The target is the UPF0297 protein AN477_23500 from Alicyclobacillus: MVNFDHTMRYEAKSENEAAKKAFQLAYRALSEKGYNPVYQIAGYLISGDPAYITNHLDARNTIRRIERDELIEELVRAYAEQHGQNSRG

The starting binder is an antibody Fv: VH: QVQLQQSGPRLVRPSQTLSLTCAISGDSITSSGIQWSWIRQSPSRGLEWLGRTLYVDRWGNYYAVSVKSRITVNPDTSRNQFTLQLNSVTPEDTALYYCARLDFIDAGAEAFDYWGQGTLVTVSS VL: QSALTQPASVSGSPGQSITISCTGTSSDVRYFDYVSWYQQHPDKAPKVLLYDVSKRASGVSSRFSGSKSGNTASLTISGLQAEDQADYHCSSPAPLLSNVFGGGTKLTVL

Predicted structure:
């Protein structure tokens, strides 16, 4: 039974494991290279330029395999799940 | 070996459009990990980044908030060059204009490593 | 008026060391992992000296070094030489994939 009009207006989709692993790998690889991972990953998501993500640990190729809108969707889903759907700063 | 050669008029009247060209040799305007910028310099403001263009699967542009409503940076792949258009200029736009290459060498080398020769543009009637 | 504050001028004698500061505003220090420094002689385009705070560009003397602490980056020139007399600019990334520069510092070699 599908219901899209009640208290759970945005049902949590399945976690995108590929996106989660790509983010975790990019964060780790950028940290190990001495970069700021949050700045670099945000730069990639905004621009689409893979040069923002290091080649270290094959992080650049791994994150490129996932469409940027899928990556952004997973971030929004994970944030909403962690803070609830009515939490906003 | 990378060279950025600028051209364009040096005198522009108020309210008109400033237009400059930066021709690239020794590199491609579509090179991966490279972004192409315009920067200007004046005694009162020093160096001021104006905007950039870059190519991934399509052209993207990013502009400084201070000029965002008036600026366009146009790439031209067939001529391997990019232009600056700054509309509705005032005497405050009088400056030495540079084009520059922003290079990312494995995620962290955000530096303007090659600069054009500079073009002094005077906005005056 | 620039987002990055530099002293307007500094001076030193040959052989001495000098330091030029570059201070950003704020609680967001993430941009200061990427400070770059440029040397500009009169009537010349700027030339990159340092990037990523402390890495020297190709061909740049080891007399030039960089560091940061919080939201302040520093360029140090050791063994000061006459040809070091120039303007020095710092730069960092800023929000929305923008870049900002410091106001510039005129170094005079006495």

Numbering is sequential along each chain, rather than by an antibody scheme. Binder residues are marked heavy or light, and all others are the target's. Every structure and outcome here is a computed prediction, not a measurement.

The site includes a helix carrying Y39, Q40, I46 and S47, with K33, Y35 and N36 just before it and G48 through T54 just after. The light chain mainly covers N36 and the helix, heavy CDR-H1 and CDR-H2 gather around D49, and CDR-H3 reaches from Y52 to K33. Each variant is made from and compared with the parent, the best design so far.

## Variant 1: heavy D106→S

With heavy D106→S in place, predicted binding falls. In the parent, this CDR-H3 aspartate forms salt bridges with K33 and R60 and hydrogen bonds with Y35, T54 and N55. The variant cannot be placed reliably, but losing a negative charge between two basic residues is the likely cost.

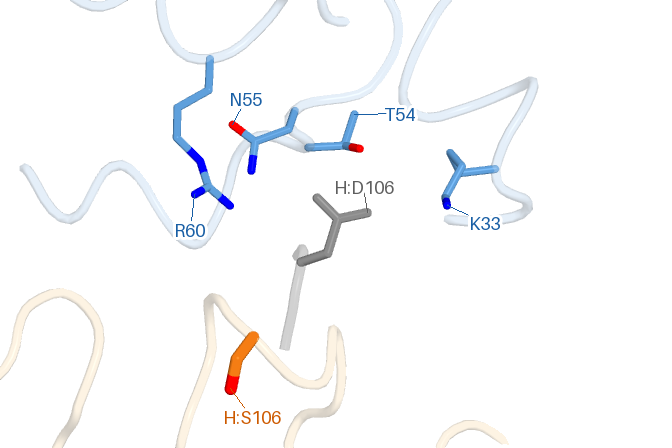
Heavy D106→S laid onto the parent's pose, with the old side chain gray, the new one orange, and target K33, T54, N55 and R60 blue. Dashes in these pictures mark polar contacts in a single prediction; only those that persist from model to model count as bonds in the text.

## Variant 2: heavy Q35→H

The heavy Q35→H variant is predicted to gain affinity. In CDR-H1, histidine keeps the hydrogen bond that glutamine makes to D49 and adds packing against Y52, so its polar ring probably helps by serving both neighbours. Elsewhere, heavy R58 no longer lies near the like-charged R68, and heavy D106 stops packing on T54. This variant becomes the parent.

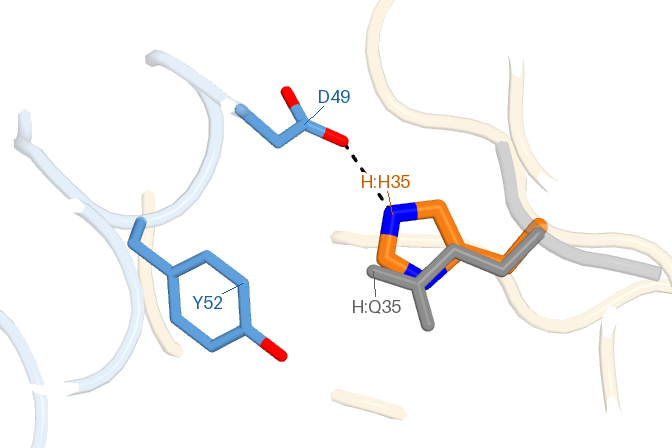
Heavy Q35→H beside target D49 and Y52.

## Variant 3: light K55→R

The computed effect of light K55→R on binding is neutral. Either basic side chain only grazes Y35 from CDR-L2. Heavy Y62 picks up contacts with I46 to no evident benefit, and the parent stays.

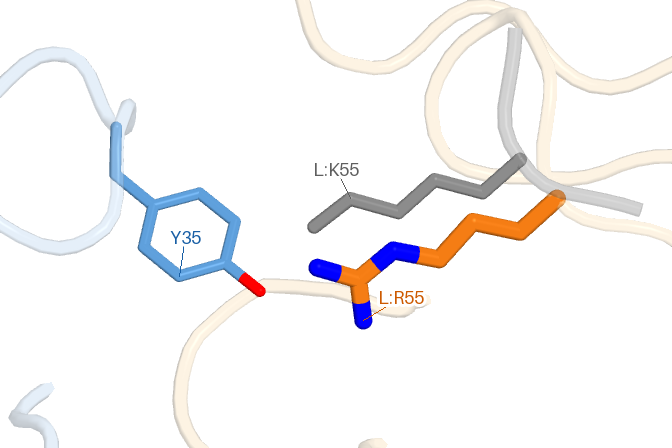
Light K55→R near target Y35.

## Variant 4: light P93→E

If light P93→E is applied, binding is expected to drop sharply. The CDR-L3 proline rests against Y39, while the glutamate variant has no dependable pose. Replacing a nonpolar ring with a flexible acid may spoil both that contact and the loop's shape.

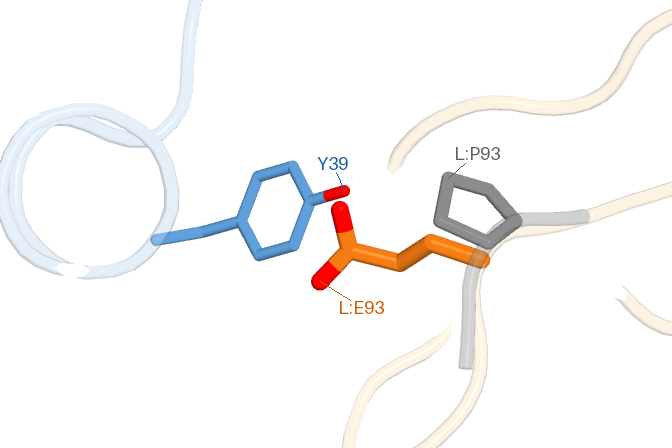
Light P93→E laid onto the parent's pose beside target Y39.

## Variant 5: heavy D106→S

Once heavy D106→S is introduced into the parent carrying heavy H35, the modelled interaction weakens. This time there is a pose to inspect: serine hydrogen bonds to Y35, as the aspartate's backbone does, but the K33 salt bridge is gone. A neutral hydrogen bond seems a poor substitute for the charge pair.

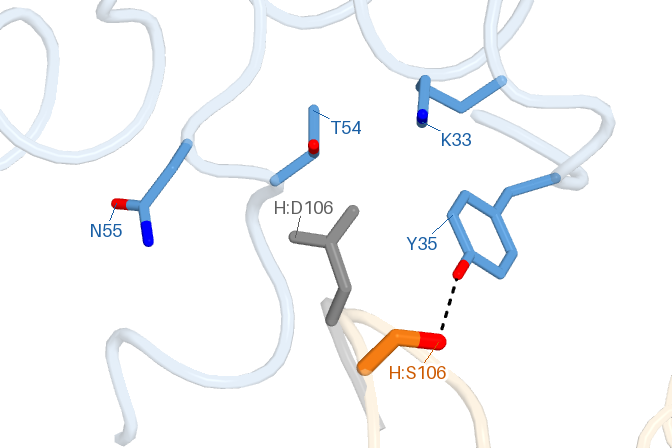
Heavy D106→S among target K33, Y35, T54 and N55.

## Variant 6: heavy L54→K and G108→D

With heavy L54→K and heavy G108→D in place, predicted binding falls steeply. In the parent, the leucine just brushes S47 and D49, and the glycine Y35 and Q40. No reliable pose emerges for the variant. Either new charge may be hard to accommodate, and their effects cannot be separated.

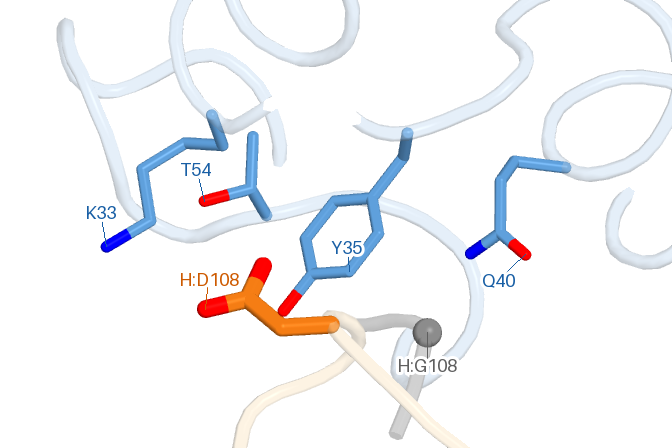
Heavy G108→D laid onto the parent's pose near target K33, Y35, Q40 and T54.

## Variant 7: light Y31→F

The light Y31→F variant is predicted to keep the parent's affinity. Both rings lie against Y39 from CDR-L1, suggesting that the hydroxyl is dispensable. Heavy Y62 gains packing on I46, but the change is not carried forward.

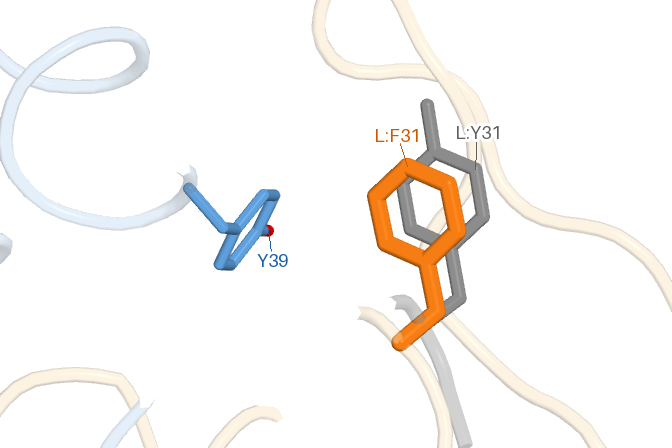
Light Y31→F beside target Y39.

## Variant 8: light L97→G

The computed effect of light L97→G is a large reduction in binding. This CDR-L3 leucine covers I46 and Y52. The variant's placement is uncertain, but glycine has no side chain to bury that hydrophobic patch and may also loosen the loop.

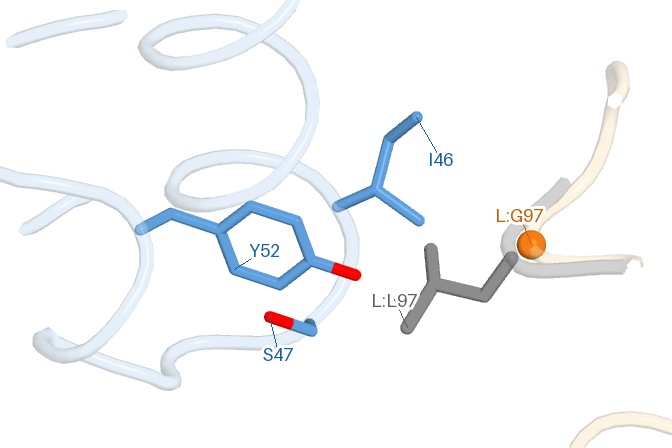
Light L97→G laid onto the parent's pose with target I46, S47 and Y52.

## Variant 9: heavy V56→M and F104→W

If heavy V56→M and heavy F104→W are applied, predicted binding goes down a long way. The parent's CDR-H2 valine sits against G48 and D49, and its CDR-H3 phenylalanine against A51 and Y52. Both replacements are larger, so crowding is plausible, although there is no trustworthy pose and neither change is isolated.

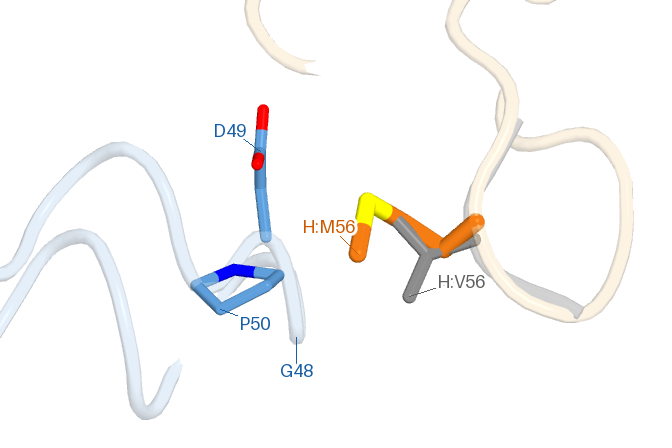
Heavy V56→M near target G48, D49 and P50.

## Variant 10: heavy L54→T and F104→P

Once heavy L54→T and heavy F104→P are introduced, the modelled interaction weakens greatly. The new contacts are unresolved. Proline could bend CDR-H3 and give up the packing on A51 and Y52, while threonine alters a light contact with S47 and D49. Either may contribute.

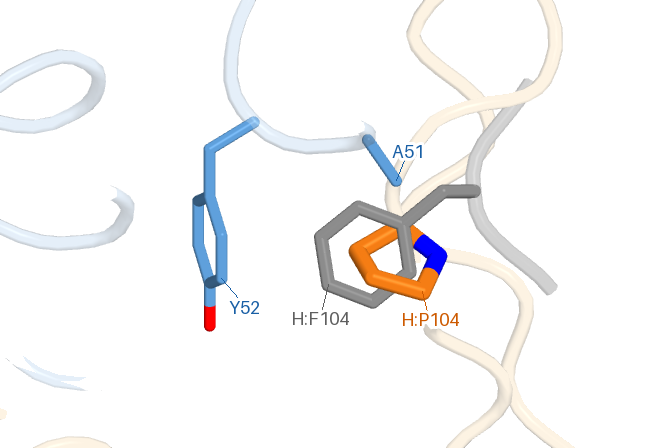
Heavy F104→P laid onto the parent's pose beside target A51 and Y52.

## Variant 11: light K55→F

With light K55→F in place, predicted binding stays level. Lysine's faint contact with Y35 gives way to no lasting contact at all. Since arginine is tolerated too, the position appears peripheral, and the parent keeps its lysine.

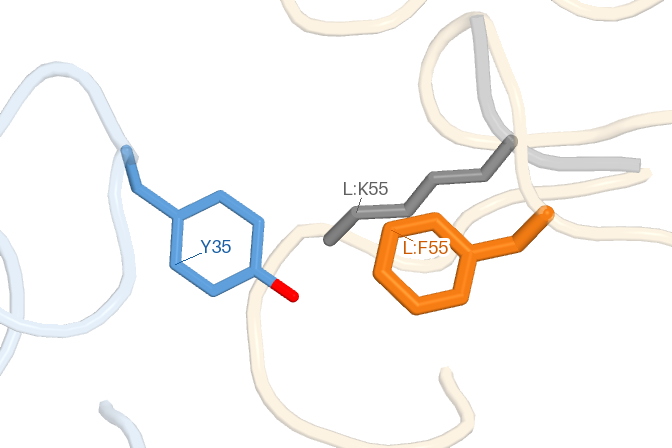
Light K55→F near target Y35.

## Variant 12: heavy A107→H

The heavy A107→H variant is expected to match the parent's affinity. Histidine retains the backbone hydrogen bond to Q40 and the packing on T54, but trades contact with Y35 and I53 for a hydrogen bond to R60. Heavy Y62 also bonds to the I46 backbone. Gains and losses seem to cancel, and alanine stays.

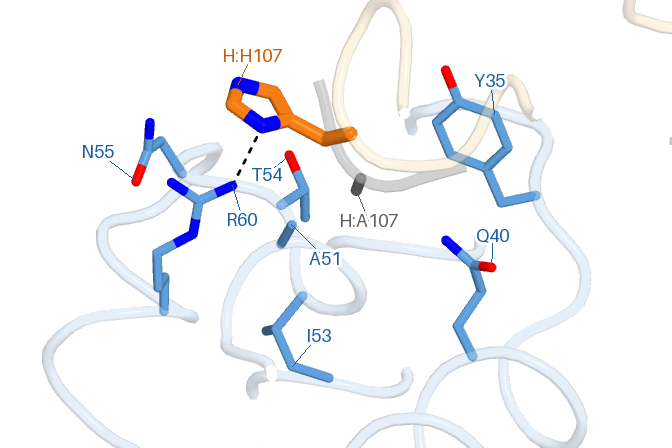
Heavy A107→H among target Y35, Q40, I53, T54 and R60.

## Variant 13: heavy H35→S and light P93→W

The joint effect of heavy H35→S and light P93→W is a reduction in predicted binding. Serine loses the contacts with D49 and Y52, and tryptophan lies on A51 and Y52, whereas proline meets Y39.

The binder shifts: heavy R52 pairs with D49, and heavy L54 and heavy V56 meet P50. Meanwhile heavy V56 leaves G48 and D49, and heavy F104 leaves Y52. The new arrangement apparently fails to repay these losses, though neither change can be blamed alone.

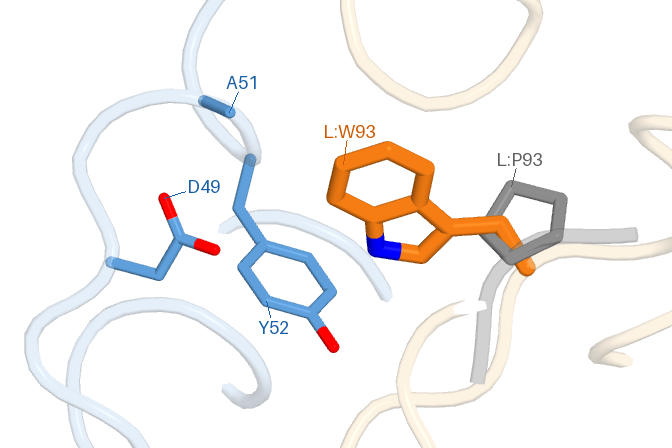
Light P93→W with target D49, A51 and Y52, the parent laid onto the new pose.

## Variant 14: heavy L54→R

If heavy L54→R is applied, computed binding goes down sharply. Leucine only skims S47 and D49, and one might expect arginine to pair with that aspartate, yet no dependable pose results. The contacts do not explain so large a loss; a long, charged side chain may simply fit badly.

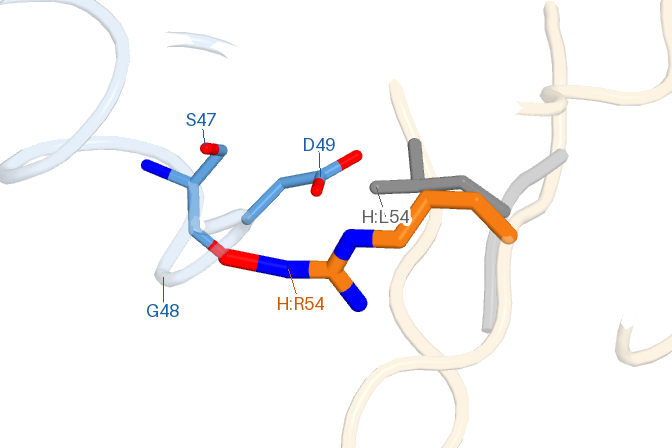
Heavy L54→R near target S47, G48 and D49.

## Variant 15: heavy A107→V and light Y34→W

Once heavy A107→V and light Y34→W are introduced, the predicted interaction weakens severely. The alanine nestles against Y35, I53 and T54, while the tyrosine touches N36, Y39 and Q40 and hydrogen bonds to Q40 and the N36 backbone. The variant cannot be positioned with confidence. Tryptophan may disrupt that network, or valine's branching may fit poorly even where histidine is tolerated.

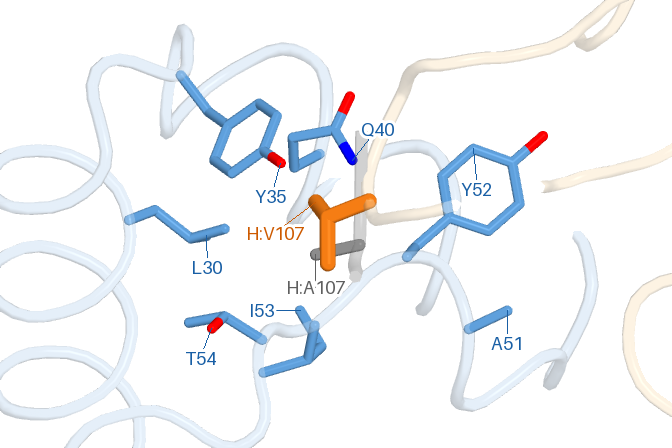
Heavy A107→V among target Y35, Q40, A51, I53 and T54.

## Variant 16: light P95→G

With light P95→G in place, predicted binding rises greatly. The proline makes no persistent contact and glycine only grazes Y39, so the benefit looks indirect. Light L96 now packs against Y39, and light D33 touches and hydrogen bonds to N36, although light Y34 loses its packing on Q40. Glycine probably frees CDR-L3 to settle against the helix. This variant becomes the parent.

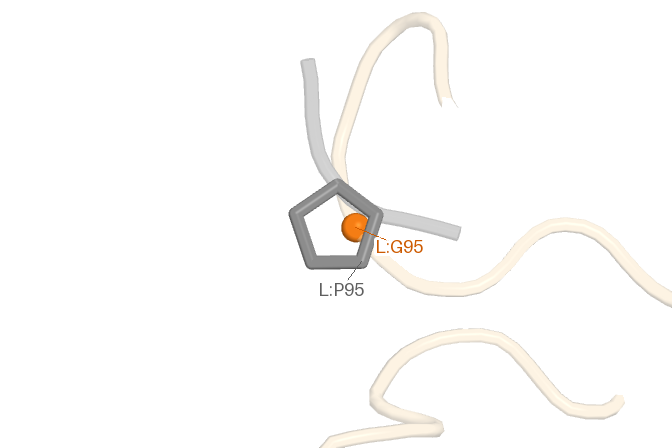
Light P95→G, with no target residue close enough to be drawn.

## Variant 17: heavy V56→A and F104→L

The variant with heavy V56→A and heavy F104→L is predicted to gain affinity. Alanine still meets G48 and D49, leucine still meets A51 and Y52, and heavy L54 now rests on S47. Smaller side chains may allow a closer fit, but the credit belongs to the pair. Both changes are kept.

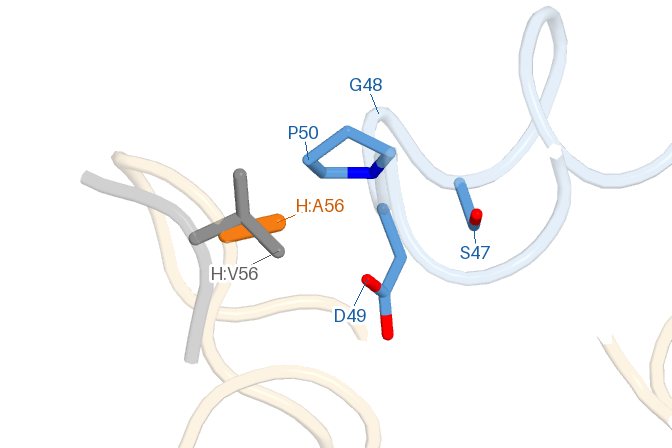
Heavy V56→A beside target S47, G48, D49 and P50.

## What the predictions favor

The best design is variant 17, which carries heavy Q35→H, heavy V56→A, heavy F104→L and light P95→G. It has a confidently modelled interface and is predicted to bind far better than the start.

Its sequence is: VH: QVQLQQSGPRLVRPSQTLSLTCAISGDSITSSGIHWSWIRQSPSRGLEWLGRTLYADRWGNYYAVSVKSRITVNPDTSRNQFTLQLNSVTPEDTALYYCARLDLIDAGAEAFDYWGQGTLVTVSS VL: QSALTQPASVSGSPGQSITISCTGTSSDVRYFDYVSWYQQHPDKAPKVLLYDVSKRASGVSSRFSGSKSGNTASLTISGLQAEDQADYHCSSPAGLLSNVFGGGTKLTVL

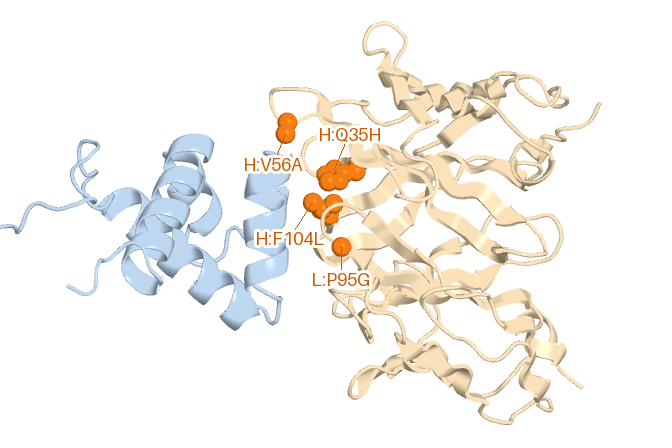
The final complex, with the target pale blue, the binder pale orange, and side chains that differ from the start as orange spheres.

The predictions favor nonpolar cover for Y39, I46 and Y52. That means an aromatic ring at light 31, proline at light 93 and leucines at light 96 and 97, apparently helped by a flexible glycine at light 95. Along G48 to Y52, they favor histidine at heavy 35, leucine at heavy 54 and the modestly sized pair heavy A56 and heavy L104.

Polar contacts complete the interface. The best supported is an acid at heavy 106 facing K33. Light D33 and light Y34 bond to N36 and Q40, though neither is tested alone. Light 55 is permissive, and heavy 107 accepts alanine or histidine.

The predictions disfavor removing the charge at heavy 106 or the side chain at light 97, and placing glutamate at light 93 or arginine at heavy 54. On the weaker evidence of paired changes, they also discourage added bulk at heavy 56 and 104, proline at heavy 104, and tryptophan at light 34 or 93.